Mutating a minibinder against a DUF5082 domain-containing protein

The target is a DUF5082 domain-containing protein.

Target sequence: MLSKYYPEIMKIQLREFKRLSKAHEKAIERLMKMNEPDNMQSHTTQRYWQTHNKIEQCEKEMRTIIEELNELEKRFHWLDNLHQERFHFLTKDEELFKKITGLMDIYK

Starting binder sequence: PPPPSTTPTRRRRRRRRRKIIPAALEEYAFVFYVSQQKRARAAEAAANGDSEEYEELLQEIQEAEESMEYLQRLVKKLQ

Computed backbone of the complex, before any changes:
Amino acid sequence: MLSKYYPEIMKIQLREFKRLSKAHEKAIERLMKMNEPDNMQSHTTQRYWQTHNKIEQCEKEMRTIIEELNELEKRFHWLDNLHQERFHFLTKDEELFKKITGLMDIYK
Amino acid sequence: PPPPSTTPTRRRRRRRRRKIIPAALEEYAFVFYVSQQKRARAAEAAANGDSEEYEELLQEIQEAEESMEYLQRLVKKLQ
Repeated sequence: MLSKYYPEIMKIQLREFKRLSKAHEKAIERLMKMNEPDNMQSHTTQRYWQTHNKIEQCEKEMRTIIEELNELEKRFHWLDNLHQERFHFLTKDEELFKKITGLMDIYK
Repeated sequence: PPPPSTTPTRRRRRRRRRKIIPAALEEYAFVFYVSQQKRARAAEAAANGDSEEYEELLQEIQEAEESMEYLQRLVKKLQ
């Protein structure tokens, strides 16, 4: 049953979020160092743009993971409810089957 | 001597995906089966003129289809 793997699926997403958070912090620190008044030699327009792009990409991917975590919770809640309905449905059908089987035993 | 370059984290992730993918596919088949039962029940409700039950069943079928799509995306992501 898929629901027993919910902690593992959630951990996969949380590990990726943590990796992105660290990369995001590093990119912000790098941009702040580039913007210091005394740092001239390593600052090109391309370098600044690449750092801004990295920050934006990390933020986009982190927002996507948050959305995926919300959907994971919603879908697994829905699936758990569906399994409860299935048990009720199967019990109803099983009772009918047992009644039919019992009638067959009478004619042995 | 340098430490081993291989980390256990990659092997553990692949082993976990190996177990999750079959479970997600089984769940997909289960949701599909339930969806087909609700479609049959919806046809019966329509024939009986039970519009309230019919609309409820259509909503449940839609939610089942959305969950099937989610399970497909989950399997694709883990492959």

The structures here are computed rather than measured, so read every effect on binding as a prediction.

Trial 1. What does F30E do? In the starting design, our first parent, F30 sits on the binder's first helix and lies against the target's L82, H83 and R86. Prediction: the mutant is inferior by the score, and the parent stays. The model cannot place this binder on the target with confidence, so there are no new contacts to read. Glutamate could in principle pair with R86, but it probably makes a poor substitute for a broad ring beside a leucine and a histidine.

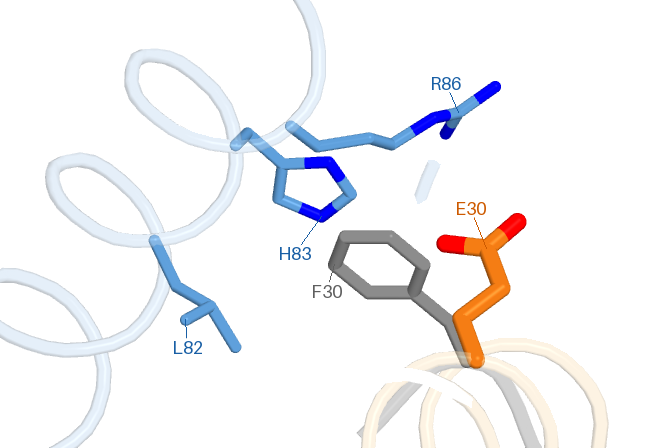
F30E overlaid on the parent's pose near L82, H83 and R86, with the old side chain gray, the new one orange and target residues blue. Each close-up shows one of several predicted models, with close polar atoms joined by dashes; the discussion ignores those that don't recur across predictions.

Trial 2. How does F30L compare? This time the ring that meets the target's L82, H83 and R86 gives way to a smaller hydrophobic side chain. Prediction: it underperforms in silico and is dropped. Again the binding geometry is uncertain. With both glutamate and leucine falling short, hydrophobicity alone seems insufficient here, and the size or flat shape of phenylalanine may matter.

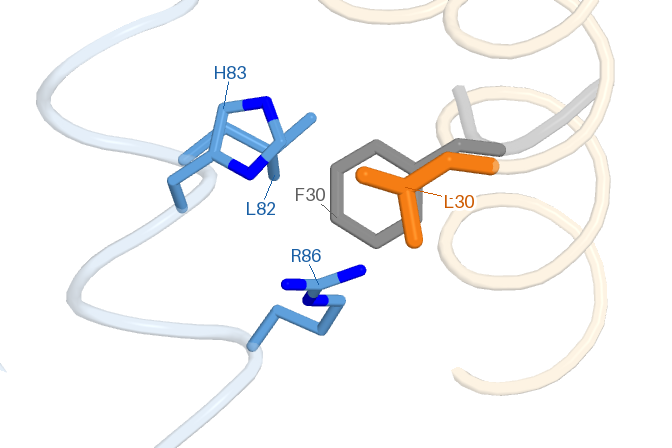
F30L beside the target's L82, H83 and R86.

Trial 3. What comes of N48S/Q62E/E63M/Y70Q? The binder's N48 and Q62 have no consistent target partners. On its second helix, E63 touches and hydrogen-bonds to the target's W78, while Y70 rests against the target's E71, L72 and R75. Prediction: the predicted effect is strongly negative, and the parent is retained. No reliable complex emerges. Methionine cannot reproduce the glutamate's hydrogen bond, which is one possible cost, but the four mutations cannot be judged separately.

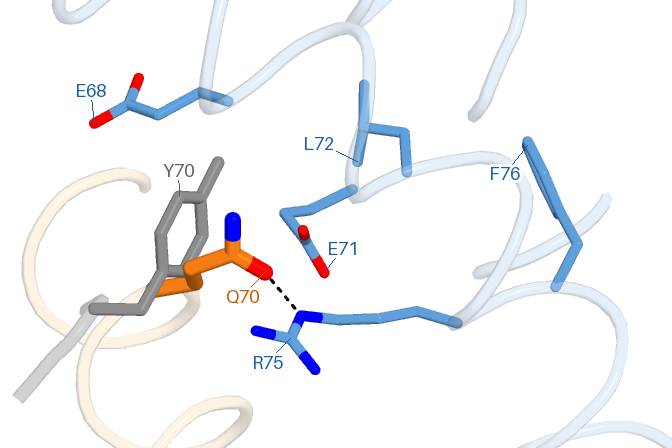
Y70Q with the target's E68, E71, L72, R75 and F76.

Trial 4. What happens with L74E? L74, on the binder's second helix, contacts the target's I9. Prediction: predicted affinity decreases sharply, so the leucine stays. The mutant has no well-defined position on the target. A carboxylate pressed against isoleucine would give up water without gaining a polar partner, which likely explains why this one substitution costs so much.

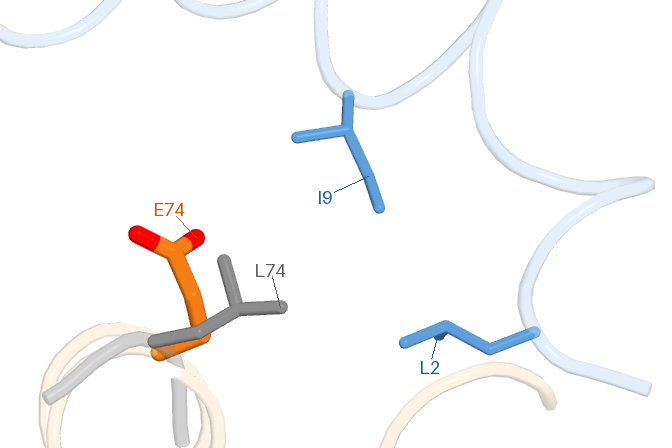
L74E overlaid on the parent's pose, near the target's L2 and I9.

Trial 5. Does I20A/Y33V/K38R/R73F help or hurt? The binder's I20 sits against the target's Y5 and I9, and Y33 only grazes the target's F89. K38 and R73 form salt bridges with the target's E85 and E71, respectively. Prediction: this variant is far inferior by the score and is set aside. Its placement is too uncertain to interpret. Shortening I20 could leave a hydrophobic gap, and R73F gives up a charge pair, but neither is tested alone.

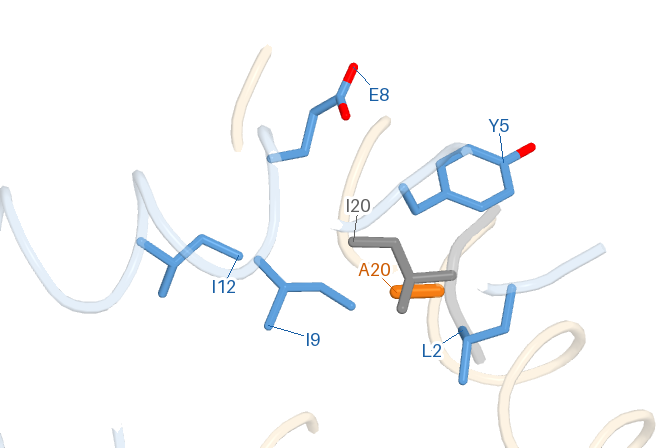
I20A overlaid on the parent's pose, with the target's L2, Y5, E8, I9 and I12.

Trial 6. What is the effect of V34Q? V34 lies one turn beyond F30 on the binder's first helix, and it also touches the target's L82. Prediction: the mutant underperforms badly in silico, leaving the parent in place. The model finds no convincing way to dock it. A longer side chain ending in a polar amide is probably ill suited to a spot where a compact hydrocarbon meets leucine.

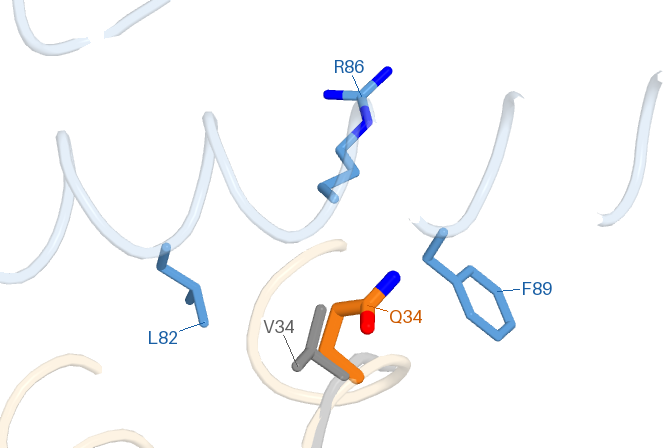
V34Q overlaid on the parent's pose beside the target's L82, R86 and F89.

Trial 7. How does R16A/A23K/K38M fare? The binder's R16 is close to another positive charge, the target's R15. A23 nestles against the target's L2 and Y5, and K38 pairs with the target's E85. Prediction: there is a large decrease in predicted affinity, and none of the three is kept. No trustworthy binding mode remains. Any relief from removing the like charge may be outweighed by crowding a lysine into alanine's space or by losing the salt bridge.

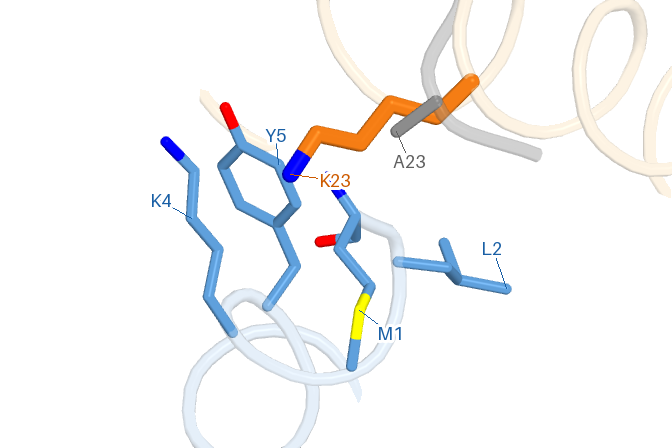
A23K overlaid on the parent's pose, with the target's M1, L2, K4 and Y5.

Trial 8. What about R16K/A23I/F30H/L74Y? In the parent, R16 neighbors the target's R15, and A23 meets its L2 and Y5. F30 covers the target's L82, H83 and R86, and L74 reaches its I9. Prediction: the parent is far superior by the score and carries on. The variant's interface cannot be modeled with confidence. R16K preserves the charge, while the others add bulk or polarity at hydrophobic contacts, so there are several plausible causes and no way to choose among them.

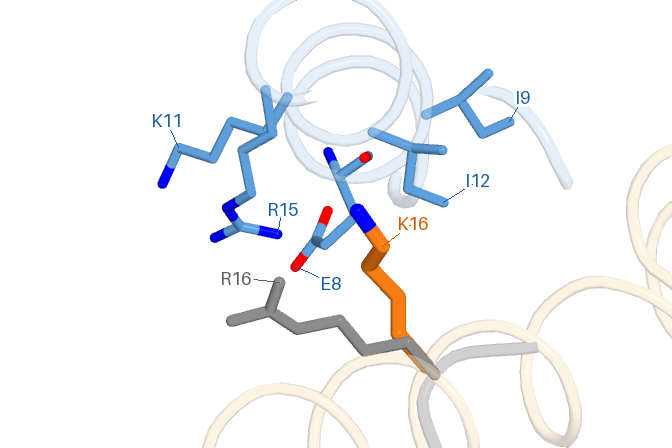
R16K overlaid on the parent's pose, near the target's E8, I9, K11, I12 and R15.

Trial 9. Where does A23N/F30H/S67E lead? Along with A23, beside the target's L2 and Y5, and F30, beside its L82, H83 and R86, this trial changes the binder's S67, which touches the target's W78. Prediction: the predicted effect is negative and large, so the parent is unchanged. The model does not settle on a bound arrangement. All three replacements bring more polar groups to largely hydrophobic surfaces, and two also need more room, which may together disrupt the fit.

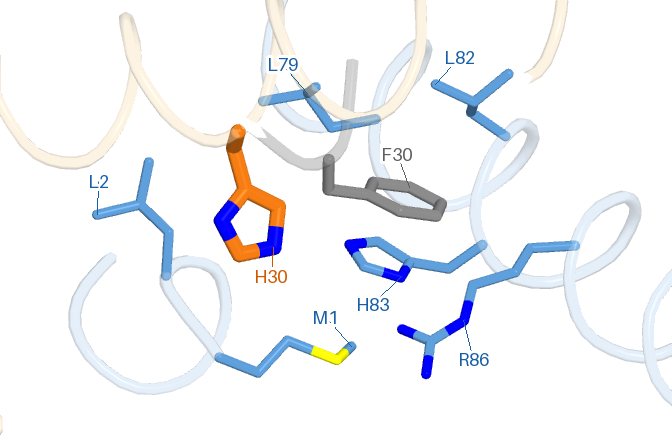
F30H overlaid on the parent's pose, with target residues including L79, L82, H83 and R86.

Trial 10. What does L71F change? L71, on the binder's second helix, makes only glancing contact with the target's L2. Prediction: predicted affinity increases, and L71F becomes part of the parent. The new ring rests against both L2 and L79 of the target, and the binder's E27 gains a hydrogen bond to the backbone of L2. Phenylalanine appears to fill hydrophobic space that leucine leaves open, linking the start of the target chain with a helix much later in its sequence.

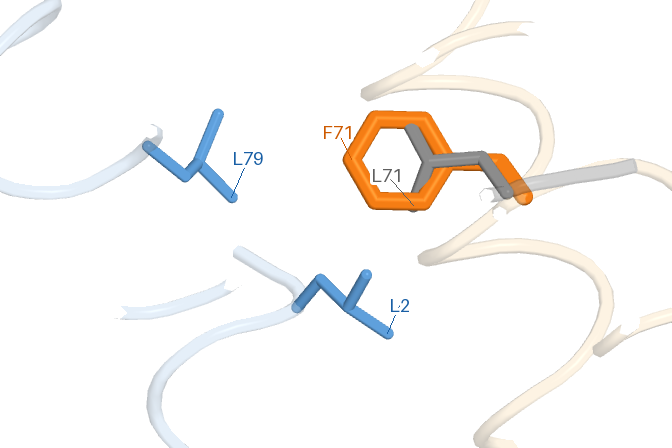
L71F with the target's L2 and L79.

Trial 11. How does Y70W perform next door? The binder's Y70 lies along the target's E71, L72 and R75. Prediction: it underperforms the L71F parent in silico and is not carried forward. Tryptophan keeps those neighbors and adds the target's F76. Elsewhere, the binder's A29, Y33 and L74 pick up the target's I100, D93 and L2, respectively. These contacts do not explain the result, and they show that touching more of the target need not give a better design.

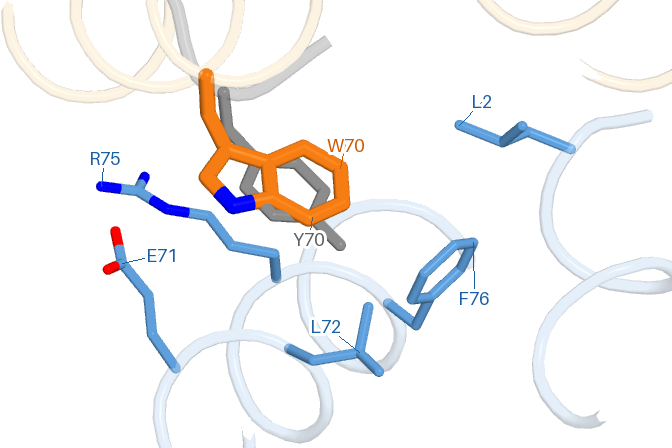
Y70W, with the old binder overlaid on the new pose, near the target's L2, E71, L72, R75 and F76.

Trial 12. What follows from A24D/F30D/S67F? The binder's A24 touches the target's L2, F30 meets its L82, H83 and R86, and S67 sits against its W78. Prediction: the variant is much inferior by the score, so the L71F parent stands. No dependable pose is found. Two aspartates now occupy positions that faced leucines, and a large ring replaces a small serine. Charge mismatch and crowding are both reasonable suspects.

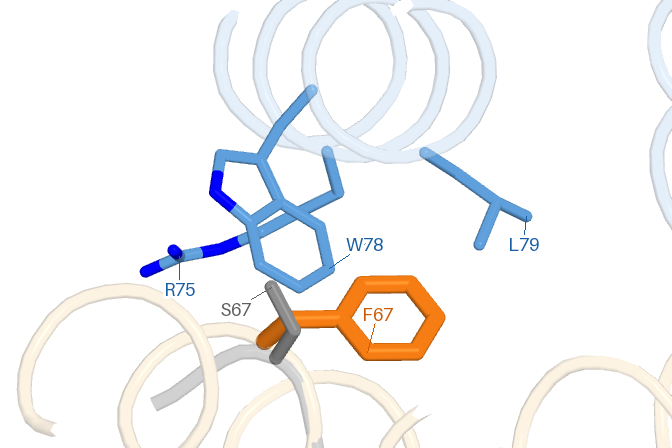
S67F overlaid on the parent's pose beside the target's R75, W78 and L79.

Trial 13. What does K38F/E60Q/Y70A do? In the current parent, neither K38 nor E60 holds a lasting contact with the target, while Y70 lies against the target's E71, L72 and R75. Prediction: the predicted effect is positive, and all three mutations join the parent. The binder shifts on the target. F38 meets the target's F89, Q60 touches F87 and hydrogen-bonds to W78, and A70 retains only R75. The binder's E63 gains a salt bridge and a backbone hydrogen bond with R75. Its F30 trades the target's R86 for F97, and its R73 loses the salt bridge to E71. A smaller residue at 70 may let the helix reseat, although the new aromatic contact or hydrogen bond could equally be responsible.

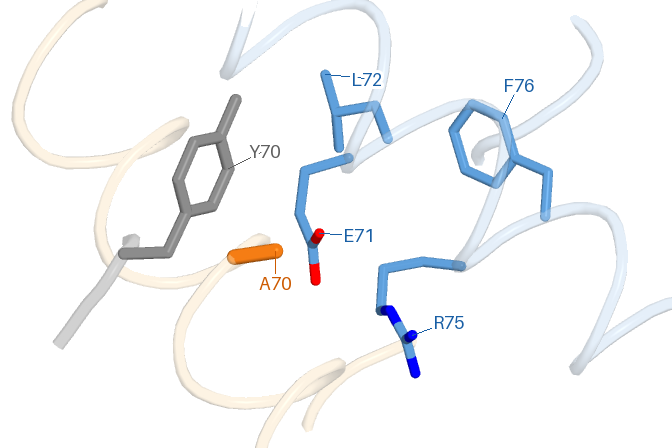
Y70A with the target's E71, L72, R75 and F76.

Trial 14. How does P22K/V34I/E63Q/E66L turn out? The binder's P22 has no regular target partner, and V34 touches the target's L82. E63 and E66 both form salt bridges with the target's R75. E63 also has the backbone hydrogen bond to R75 and contacts W78, while E66 sits near the target's like-charged E71. Prediction: the variant outperforms the parent in silico and replaces it. Q63 keeps W78 and the backbone bond, exchanging its salt bridge for a hydrogen bond to R75. L66 lies against R75, I34 meets the target's I100, and K22 stays out of contact. The binder's F30 loses F97, and its R41 approaches the target's like-charged K92. The two salt bridges are evidently dispensable in this combination. Easing the repulsion with E71 may help, as may removing a proline from the first helix.

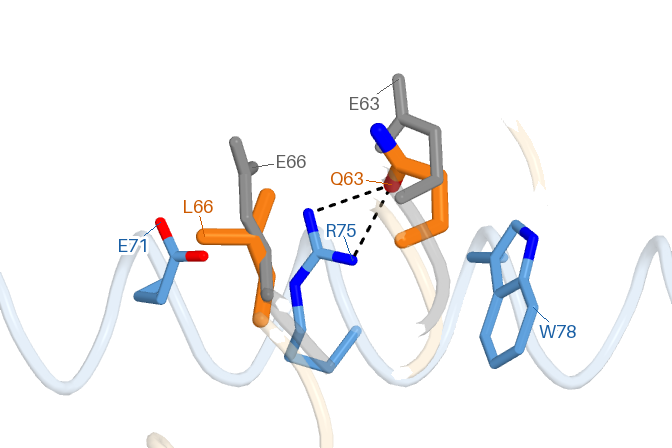
E63Q and E66L with the target's E71, R75 and W78.

Trial 15. What is the result of R16M/S35L/K77V? The binder's R16 now lies against the target's E8, and S35 has no stable partner. K77 touches the target's Q13 and forms a salt bridge with its E68. Prediction: this variant is superior by the score and becomes the parent. M16 contacts both Y5 and E8, L35 remains without a partner, and V77 just brushes Q13. The binder's R73 gains contact with E68, and its L74 with the target's L72. F38 loses a contact with the target's L90, and R41 is no longer close to K92. Methionine's flexible, nonpolar chain plausibly suits the Y5 ring, though its share of the gain is unknown.

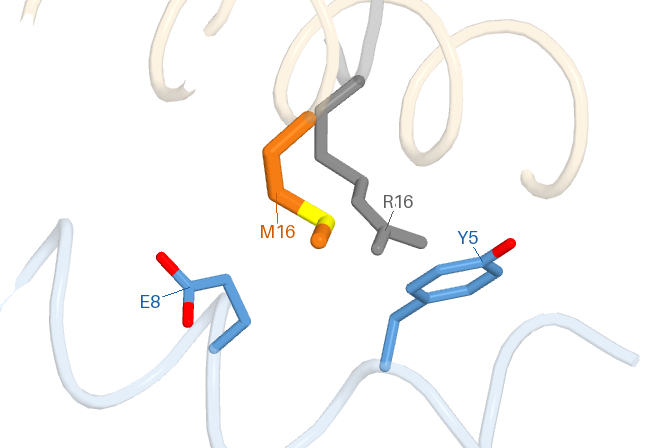
R16M beside the target's Y5 and E8.

Trial 16. What happens with V31W/E53Q/R73Y? The binder's V31 touches the target's W78, E53 makes no persistent contact, and R73 lies against the target's E68 in a salt bridge. Prediction: predicted affinity decreases steeply, and the parent is kept. The model no longer places the binder reliably. Tryptophan may be too large for the valine's space, and tyrosine cannot replace the charge pair, but their effects are not separated.

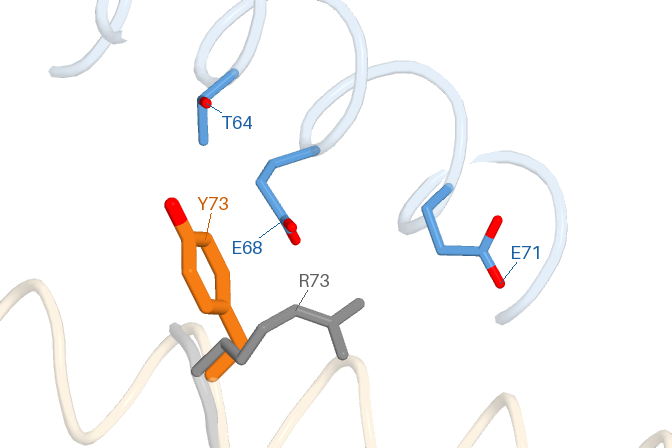
R73Y overlaid on the parent's pose, near the target's T64, E68 and E71.

The best design overall comes from trial 15 and carries R16M/P22K/V34I/S35L/K38F/E60Q/E63Q/E66L/Y70A/L71F/K77V. It is far superior to the start by the score, and its interface is predicted with confidence.

Final binder sequence: PPPPSTTPTRRRRRRMRRKIIKAALEEYAFVFYILQQFRARAAEAAANGDSEEYEELLQQIQQAELSMEAFQRLVKVLQ

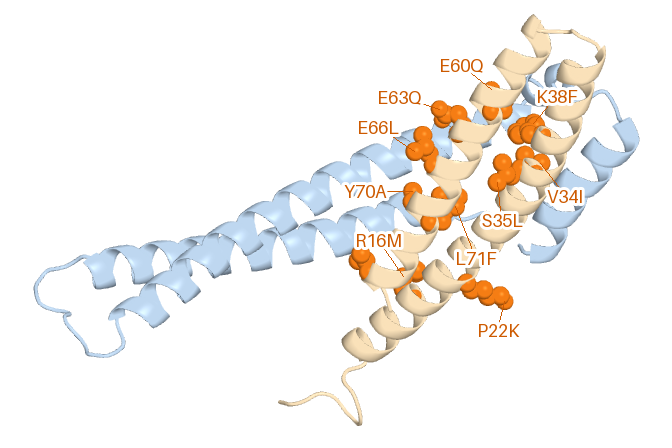
The whole final complex, with the target pale blue, the binder pale orange and side chains that differ from the start as orange spheres.

What does this target want from a binder? The predictions favor two helices that cover its hydrophobic patch around L2, Y5, I9, L72 and L79. On the binder, that means phenylalanine at 71, the only gain traced to a single mutation, leucine at 74, and nonpolar M16 and I20. Small alanines at 23 and 24 fit against the target's L2, with E27 hydrogen-bonding to its backbone. Further along, the binder's F30 meets the target's L79, H83 and I100, and Y33 meets its L96, K99, I100 and L103.

Around the target's R75 and W78, the favored design uses neutral side chains: Q60, Q63 and S67 for hydrogen bonds, and V31, A64, L66 and A70 for close packing. The binder's R73 supplies a positive partner for the target's E68. Support for these choices comes mostly from grouped mutations and the final model.

The single mutations argue against glutamate or leucine at binder position 30, glutamine at 34, tryptophan at 70 and, strongly, glutamate at 74. More tentatively, the predictions favor keeping bulk and charge away from the small residues at 23, 24, 31 and 67.